Target, macrophage migration inhibitory factor (MIF) from Oscillospiraceae: MPYVQVRVSVPLTQEQIEKLAAETLNSIDLIPGKSAPVTMAEIIPDCNLYFGTVDGEPCAIVDVAANNSPDSTDLKAYSKHVCKALNEIAGIELGRIYIKHHANPEWHTGRMFIE

Starting antibody Fv: VH: DVQLQESGPSLVKPSQTLSLTCSVTGDSISGEIVSWIRKFPGNRLEYMGYVYDDDIYYYNPSLKSRISITRDTSKNQYYLDLNSVTTEDTATYYCANYSMTYWGQGTLVTVSA VL: DIVLTQSPATLSVTPGNSVSLSCRASQSVYNSLHWYQQKSHESPRLLIKYIEILESGIPSRFRGRGRGTRFRLSINSVETEDFGMYFCQQSFLKPRTFGGGTKLEIK

Predicted starting complex, target first:
């Protein structure tokens, strides 16, 4: 049930999109109790994102939504991995990446409400 | 793909520190976080912990303050230190990536007087 | 810690027959249960992740099923290369833990 939304300010090839999706999904178990098969990752290239100035330099912002607020060490491990993936796959400098973690206790699947 | 290889002494005396090195080559993303696992005589496996860096790591509480897992990013090497060993620490020691999809060959460490 | 109990401890089978191995968890691990194979003098090899997903390169005669606290690994038409140890492993809570193993041996 985690949802990870990755927005980058640059175009990405389909191969880069799939690699980023794989890294965000396959590393989700750095956060205990999370698993890739129930996680959605969305990779959005070509966003109109500006960091500090309107200069066109590459940047990214990531939203990680999960049903609880785990220990910050686990969030740091996941965030650092996603930052490394964005840097190596998409060429985004580490200092130009923000990651936000959200605790969303209420979810509805296609079958049932979860609280 | 990631390749991992353990190295270190095969014999350690009781009360000493067991020190092992894991050398990692291949994919830098998959190989960034290294786990240590040991297999005792009798086929019991124990997850010992992982290291990402100085701030981000995990140690199995069963090992308490005896364990330290560290890395040298310049050498892409990861280190296991287990202090105050006893004969009960005799095991085959493995390093693996975080998802435990790639494993080293393992190294048998015997703790004996 | 989450305790994983595997049964049977040893399973003797004639090649060509099918087998099923059991793993029981002391509490729900949801879908965070995985299966490893270890042959003599080799490192553990991931077979199945998240109950039922075969790792790349694993033959389709291996199949995982289960949910919650009860899991099974099935091997359809056992081949001679399948003999060895099998471990279940959970990643739901820290520390990760392994079952005590099932030895698959020739009858």

The site on MIF spanned a helical stretch from Glu23 to Leu30, the loop from Pro32 to Val38, and a second, largely helical stretch from Asp71 to Ile89. Antibody residues are marked HC (heavy chain) or LC (light chain) and numbered sequentially along each chain; unmarked residues belong to MIF. The structures and binding effects described here, however plausible, were computed and not measured. Each design was made from, and compared with, the best one so far, called the working design.

## Design 1

LC Ser32→Asn changed a CDR-L1 residue that only grazed Lys34 and Ser35. The mutation was predicted to be helpful and entered the working design. The asparagine rested against Gly33, and LC Ser91 gained a backbone hydrogen bond to the same glycine, although HC Tyr52 lost one to Lys80. A slightly longer polar side chain probably reached the loop more easily.

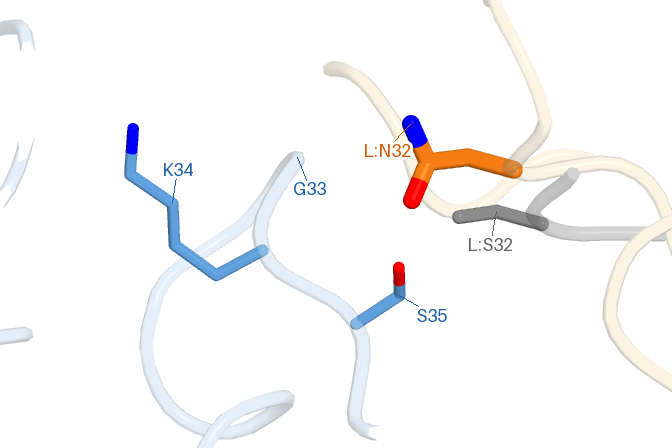
LC Ser32→Asn beside Gly33, Lys34 and Ser35, with the old side chain gray, the new one orange and target residues blue. Dashes in these pictures mark polar contacts in a single prediction; the text goes by what most predictions agree on, which may be fewer bonds.

## Design 2

HC Ile33→Leu, HC Tyr52→His and LC Phe92→Tyr came together. The isoleucine had touched Leu30, the tyrosine Ala77, Lys80 and the His81 backbone, and the phenylalanine Gly33. The set was predicted to be harmful and was dropped. HC Leu33 and LC Tyr92 kept their partners, but HC His52 held only Lys80. That thinner contact may have mattered, though no mutation was isolated.

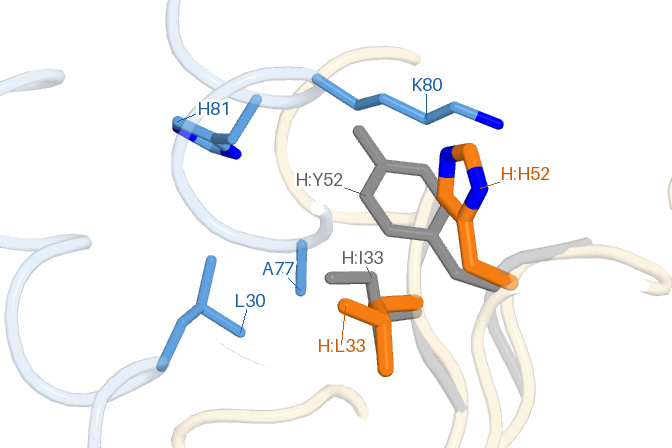
HC Tyr52→His and HC Ile33→Leu with Leu30, Ala77, Lys80 and His81.

## Design 3

HC Met100→Leu altered a CDR-H3 residue with no lasting target contact, while LC Ile53→Trp altered a CDR-L2 residue lying on Pro37. Predicted to be helpful, both were carried forward. HC Leu100 still made no steady contact, whereas the tryptophan covered Ala36 as well as Pro37. Broad aromatic rings suit such small nonpolar residues, making this the likelier source of the gain, though the two were never separated.

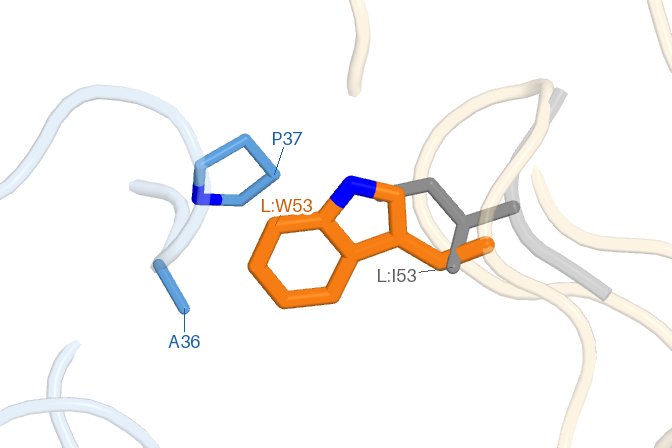
LC Ile53→Trp with Ala36 and Pro37.

## Design 4

HC Val34→Leu enlarged a CDR-H1 residue that had no steady contact with MIF. It was predicted to be harmful and was not kept. The leucine made no contact either, but HC Ile29 lost His81 and HC Tyr52 lost Ala77. The extra bulk may have shifted the neighboring loops from within.

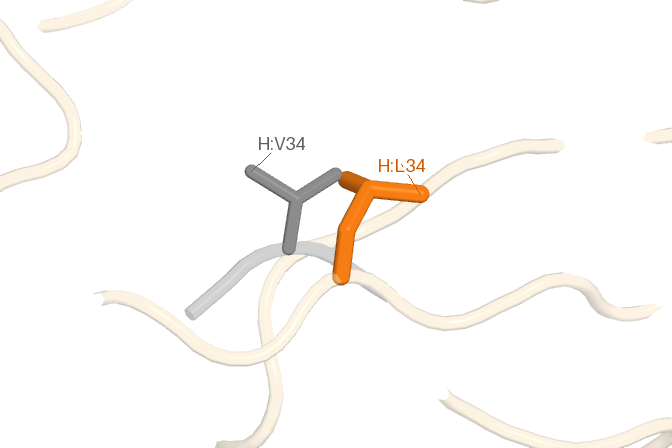
HC Val34→Leu, with no target residue close enough to draw.

## Design 5

HC Ser28→Asp replaced a hydrogen-bond partner of Glu88, and LC Phe92→Leu replaced a residue that lay against Gly33 and bonded to it backbone to backbone. The prediction for the pair was very harmful, and it was discarded. No reliable binding arrangement emerged. Aspartate could have repelled Glu88, and leucine lacks a flat ring to lay over glycine; either might have been responsible.

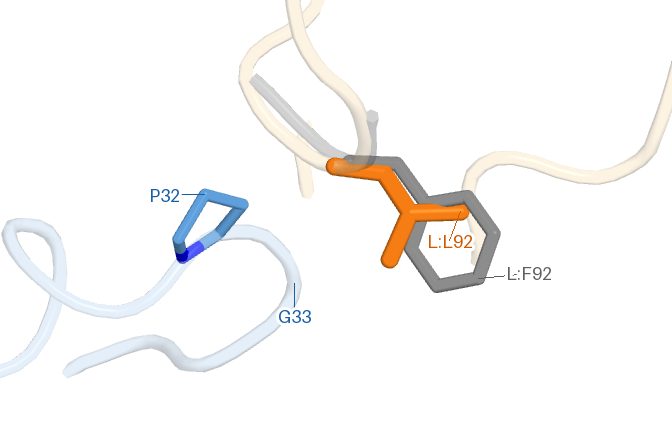
LC Phe92→Leu near Pro32 and Gly33, with the variant laid onto the earlier design's pose.

## Design 6

HC Tyr98→Phe removed the hydroxyl from a CDR-H3 residue that sat on Asp29 and Leu30 and hydrogen-bonded to the Asp29 backbone. This was predicted to be harmless, with no real gain, so the working design stood. The ring kept both packing contacts, and HC Ser99 picked up a hydrogen bond to Asp29. The hydroxyl appeared dispensable.

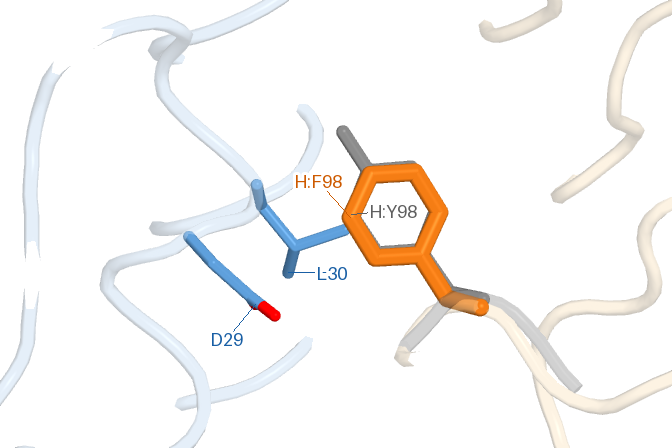
HC Tyr98→Phe with Asp29 and Leu30.

## Design 7

HC Ile33→Val shortened the CDR-H1 side chain resting on Leu30. The change was predicted to be neutral and was not adopted. Valine scarcely reached Leu30, while HC Tyr52 gained a hydrogen bond to His81. Either the Leu30 contact contributed little or the new bond made up for it.

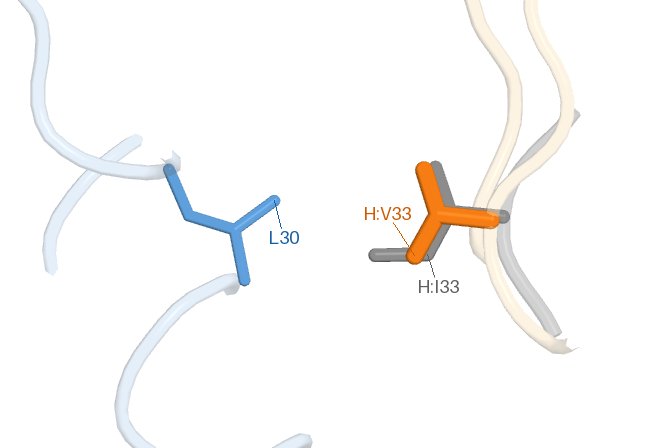
HC Ile33→Val beside Leu30.

## Design 8

HC Glu32→Arg reversed the charge of a CDR-H1 residue that lay along Lys84 and formed a salt bridge with it. The reversal was predicted to be harmful and was set aside. Arginine paired with Glu88 instead, and HC Ser28 lost its hydrogen bond to that glutamate. The new salt bridge apparently did not repay the two interactions it displaced.

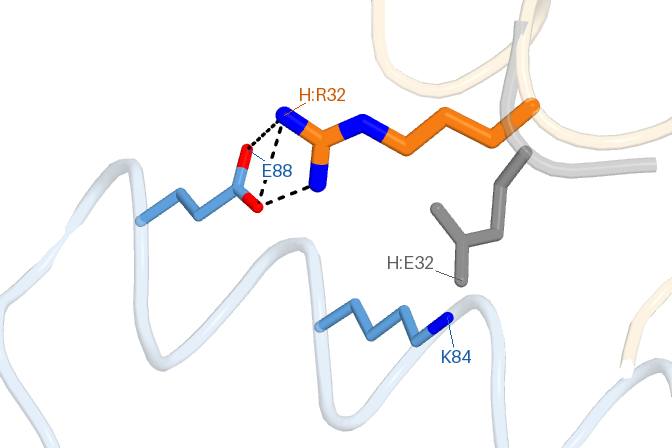
HC Glu32→Arg with Lys84 and Glu88.

## Design 9

LC Asn31→Pro and LC Tyr50→Phe changed two residues facing the MIF loop: the asparagine had hydrogen-bonded to Ser35, and the tyrosine had covered Ser35 and Pro37. Together they were predicted to be very harmful, and neither was kept. Phenylalanine preserved the packing, but proline only brushed Ser35, and LC Asn32 moved its hydrogen bond from the Gly33 backbone to that of Lys34. Proline, which cannot donate a hydrogen bond and constrains the backbone, was the more plausible cause, though the lost hydroxyl could also have counted.

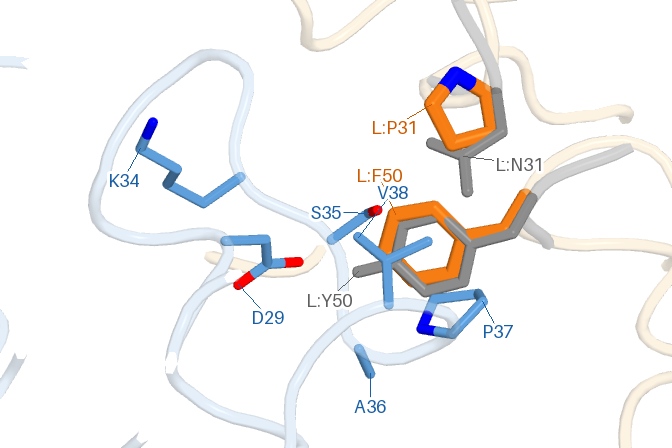
LC Tyr50→Phe and LC Asn31→Pro with Asp29 and the loop from Lys34 to Val38.

## Design 10

HC Ile29→Leu, HC Ile56→Val and HC Tyr98→Phe were combined. HC Ile29 had touched His81, Lys84, Glu88 and Ile89; HC Ile56 had touched Lys76, Ala77 and Lys80; and HC Tyr98 had engaged Asp29 and Leu30. The trio was predicted to be helpful and became the working design.

Leucine added Glu23 and Ala85 while giving up Ile89 in this model. Valine and phenylalanine kept their packing partners, and HC Asp55 gained a salt bridge to Lys80. Since HC Tyr98→Phe alone had been neutral, the benefit probably came from leucine's wider reach, valine's compact fit, or both.

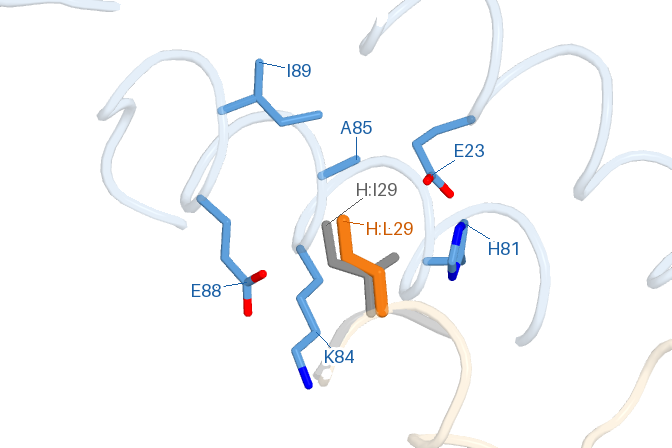
HC Ile29→Leu among Glu23, His81, Lys84, Ala85, Glu88 and Ile89.

## Design 11

HC Val56→Ala trimmed the CDR-H2 residue lying against Lys76, Ala77 and Lys80. It was predicted to be harmful, so valine stayed. Alanine touched the same residues, but in the other chain LC Ser91 lost its backbone bond to Gly33. The contacts gave no clear explanation; a lone methyl may simply have buried too little surface.

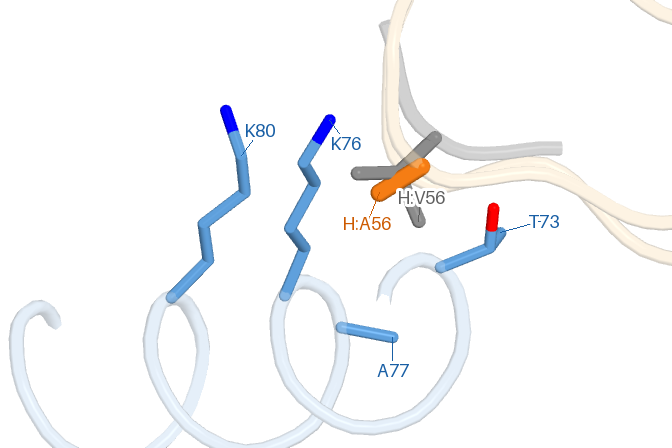
HC Val56→Ala with Thr73, Lys76, Ala77 and Lys80.

## Design 12

LC Asn32→Tyr put a large ring where asparagine had nestled against Gly33 and hydrogen-bonded to its backbone. The predicted effect was severely harmful, and asparagine was retained. The complex could no longer be modelled with confidence. This position probably had room for a modest side chain but not for tyrosine.

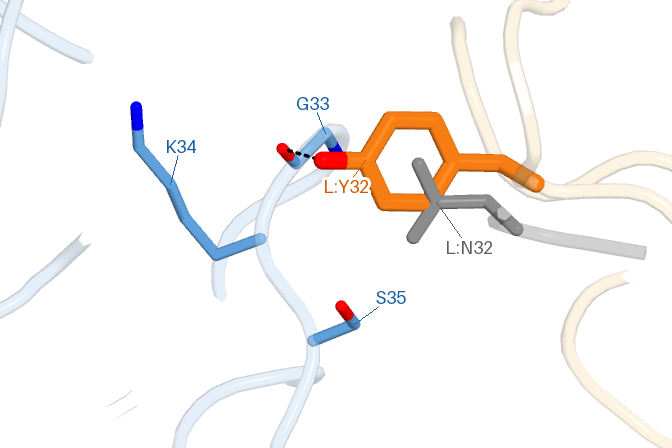
LC Asn32→Tyr with Gly33, Lys34 and Ser35.

## Design 13

LC Lys94→Val replaced a CDR-L3 residue that ran along Pro32 and formed a salt bridge with Asp74. It was predicted to be very harmful and was rejected. Valine still touched Pro32, but the salt bridge was gone and LC Asn32 lost its hold on Gly33. The long, charged lysine seems to have helped seat the light chain on the loop.

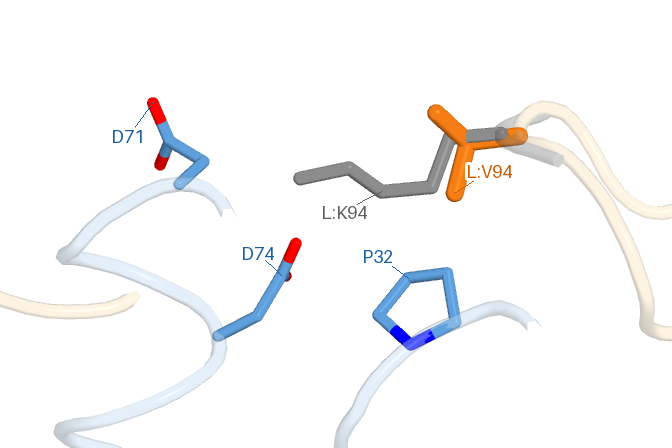
LC Lys94→Val with Pro32, Asp71 and Asp74.

## Design 14

HC Tyr52→Leu changed a CDR-H2 residue that by then touched only Lys80. This mutation was predicted to be helpful and joined the working design. Leucine kept the contact, while HC Glu32 exchanged its Lys84 salt bridge for a hydrogen bond to His81. An aliphatic side chain may have suited the hydrocarbon stem of Lys80 better than a ring, although the contacts alone did not settle this.

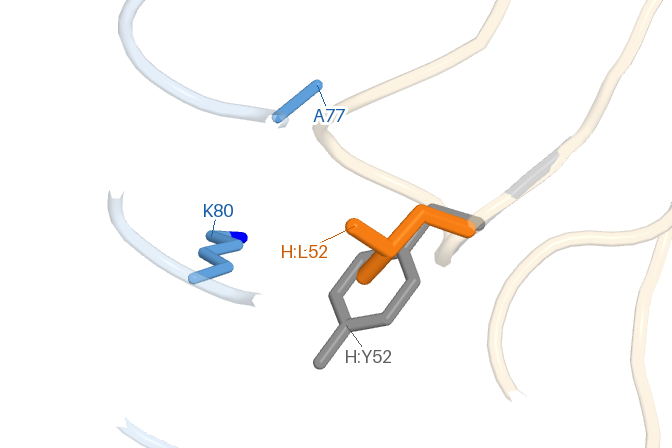
HC Tyr52→Leu with Ala77 and Lys80.

## Design 15

HC Leu29→Ala cut back a side chain that was touching Glu23, His81, Lys84, Ala85, Glu88 and Ile89. The result was predicted to be very harmful, and leucine remained. Alanine made no steady contact, HC Ser28 let go of Glu88, and HC Glu32 lost His81 and Lys84. The leucine had probably anchored much of CDR-H1 to the helices.

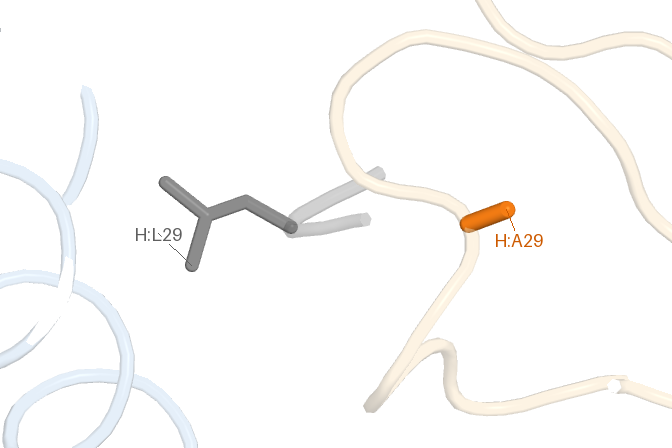
HC Leu29→Ala, with the old binder laid onto the new pose and no target residue close enough to draw.

## Design 16

HC Phe98→Gly, LC Tyr50→His and LC Lys94→Gly altered the residues that had met, respectively, Asp29 and Leu30, Ser35 and Pro37, and Pro32 and Asp74. The combination was predicted to be severely harmful and was abandoned. No dependable pose was found. The glycines removed two contacting side chains and may have loosened both CDR3 loops. Replacing LC Lys94 had already been costly alone, so little could be concluded about the other two mutations.

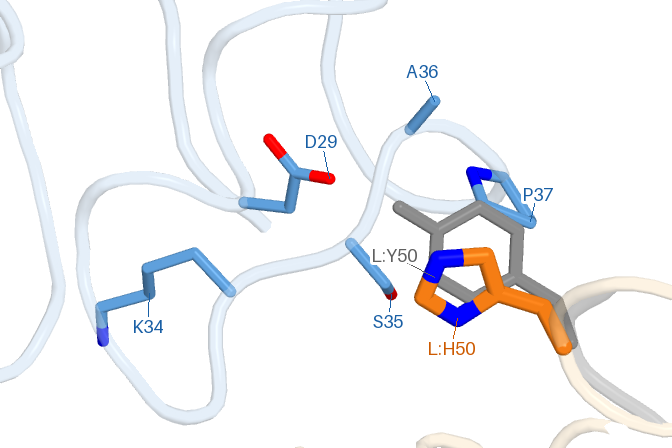
LC Tyr50→His near Asp29 and Lys34 to Pro37, with the variant laid onto the earlier design's pose.

## Design 17

HC Val56→Leu lengthened the side chain facing Lys76, Ala77 and Lys80. Predicted to be harmful, it was not carried forward. Leucine missed Ala77, HC Asp55 lost its salt bridges to both lysines, and HC Ser99 lost its bond to Asp29, which paired with LC Arg96 instead. With alanine also unfavorable, the position seemed to prefer a compact, β-branched side chain.

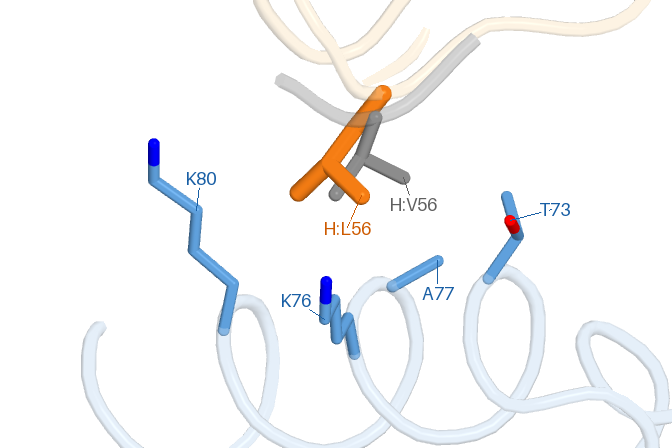
HC Val56→Leu with Thr73, Lys76, Ala77 and Lys80.

## Design 18

HC Leu29→Tyr placed an aromatic ring where leucine had reached Glu23 and the helix from His81 to Ile89. The substitution was predicted to be harmful and was dropped. Tyrosine kept Glu23, Ala85, Glu88 and Ile89 but missed His81 and Lys84, and the hydrogen bonds from HC Glu32 to His81 and HC Ser99 to Asp29 disappeared. The rigid ring probably filled this space better than alanine but less well than leucine.

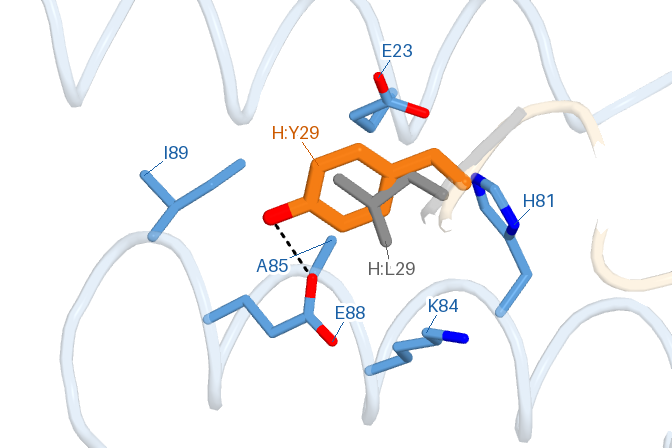
HC Leu29→Tyr among Glu23, His81, Lys84, Ala85, Glu88 and Ile89.

## The resulting antibody

Design 14 was the best overall, with a confidently modelled interface and a large predicted improvement over the start. It carried HC Ile29→Leu, HC Tyr52→Leu, HC Ile56→Val, HC Tyr98→Phe, HC Met100→Leu, LC Ser32→Asn and LC Ile53→Trp.

Its sequence: VH: DVQLQESGPSLVKPSQTLSLTCSVTGDSLSGEIVSWIRKFPGNRLEYMGYVLDDDVYYYNPSLKSRISITRDTSKNQYYLDLNSVTTEDTATYYCANFSLTYWGQGTLVTVSA VL: DIVLTQSPATLSVTPGNSVSLSCRASQSVYNNLHWYQQKSHESPRLLIKYIEWLESGIPSRFRGRGRGTRFRLSINSVETEDFGMYFCQQSFLKPRTFGGGTKLEIK

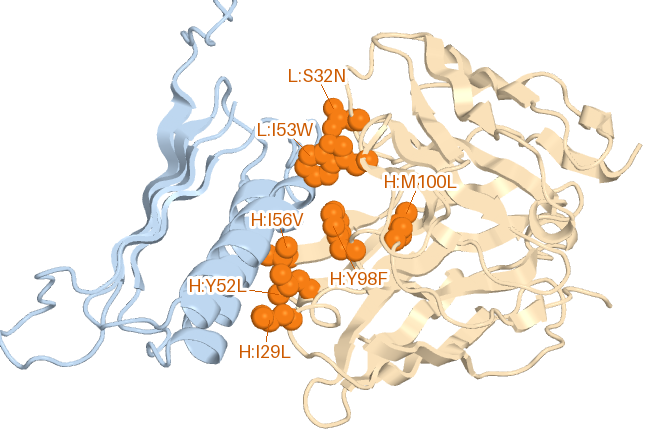
The whole final complex, with MIF pale blue, the antibody pale orange and side chains that differ from the start as orange spheres.

## What MIF wanted from a binder

On the helices, the predictions favored well-fitted aliphatic side chains: leucine at HC 29 between Glu23 and the His81–Ile89 stretch, leucine at HC 52 on Lys80, and valine at HC 56 against Ala77. Around them, HC Ser28 bonded to Glu88, HC Glu32 met His81 and Lys84, and HC Asp53 and HC Asp55 complemented the charges of Lys80 and Lys76. The ring at HC 98 covered Asp29 and Leu30 and needed no hydroxyl.

On the loop, they favored asparagine at LC 32 against Gly33 and lysine at LC 94 reaching Asp74. The best design also had LC Asn31 bonded to Ser35 and aromatic rings at LC 50, LC 53 and LC 92, though those positions were only varied alongside others.

The predictions argued against shrinking or overfilling HC 29 and HC 56, adding bulk at LC 32 or HC 34, reversing the charge at HC 32, and removing the lysine at LC 94.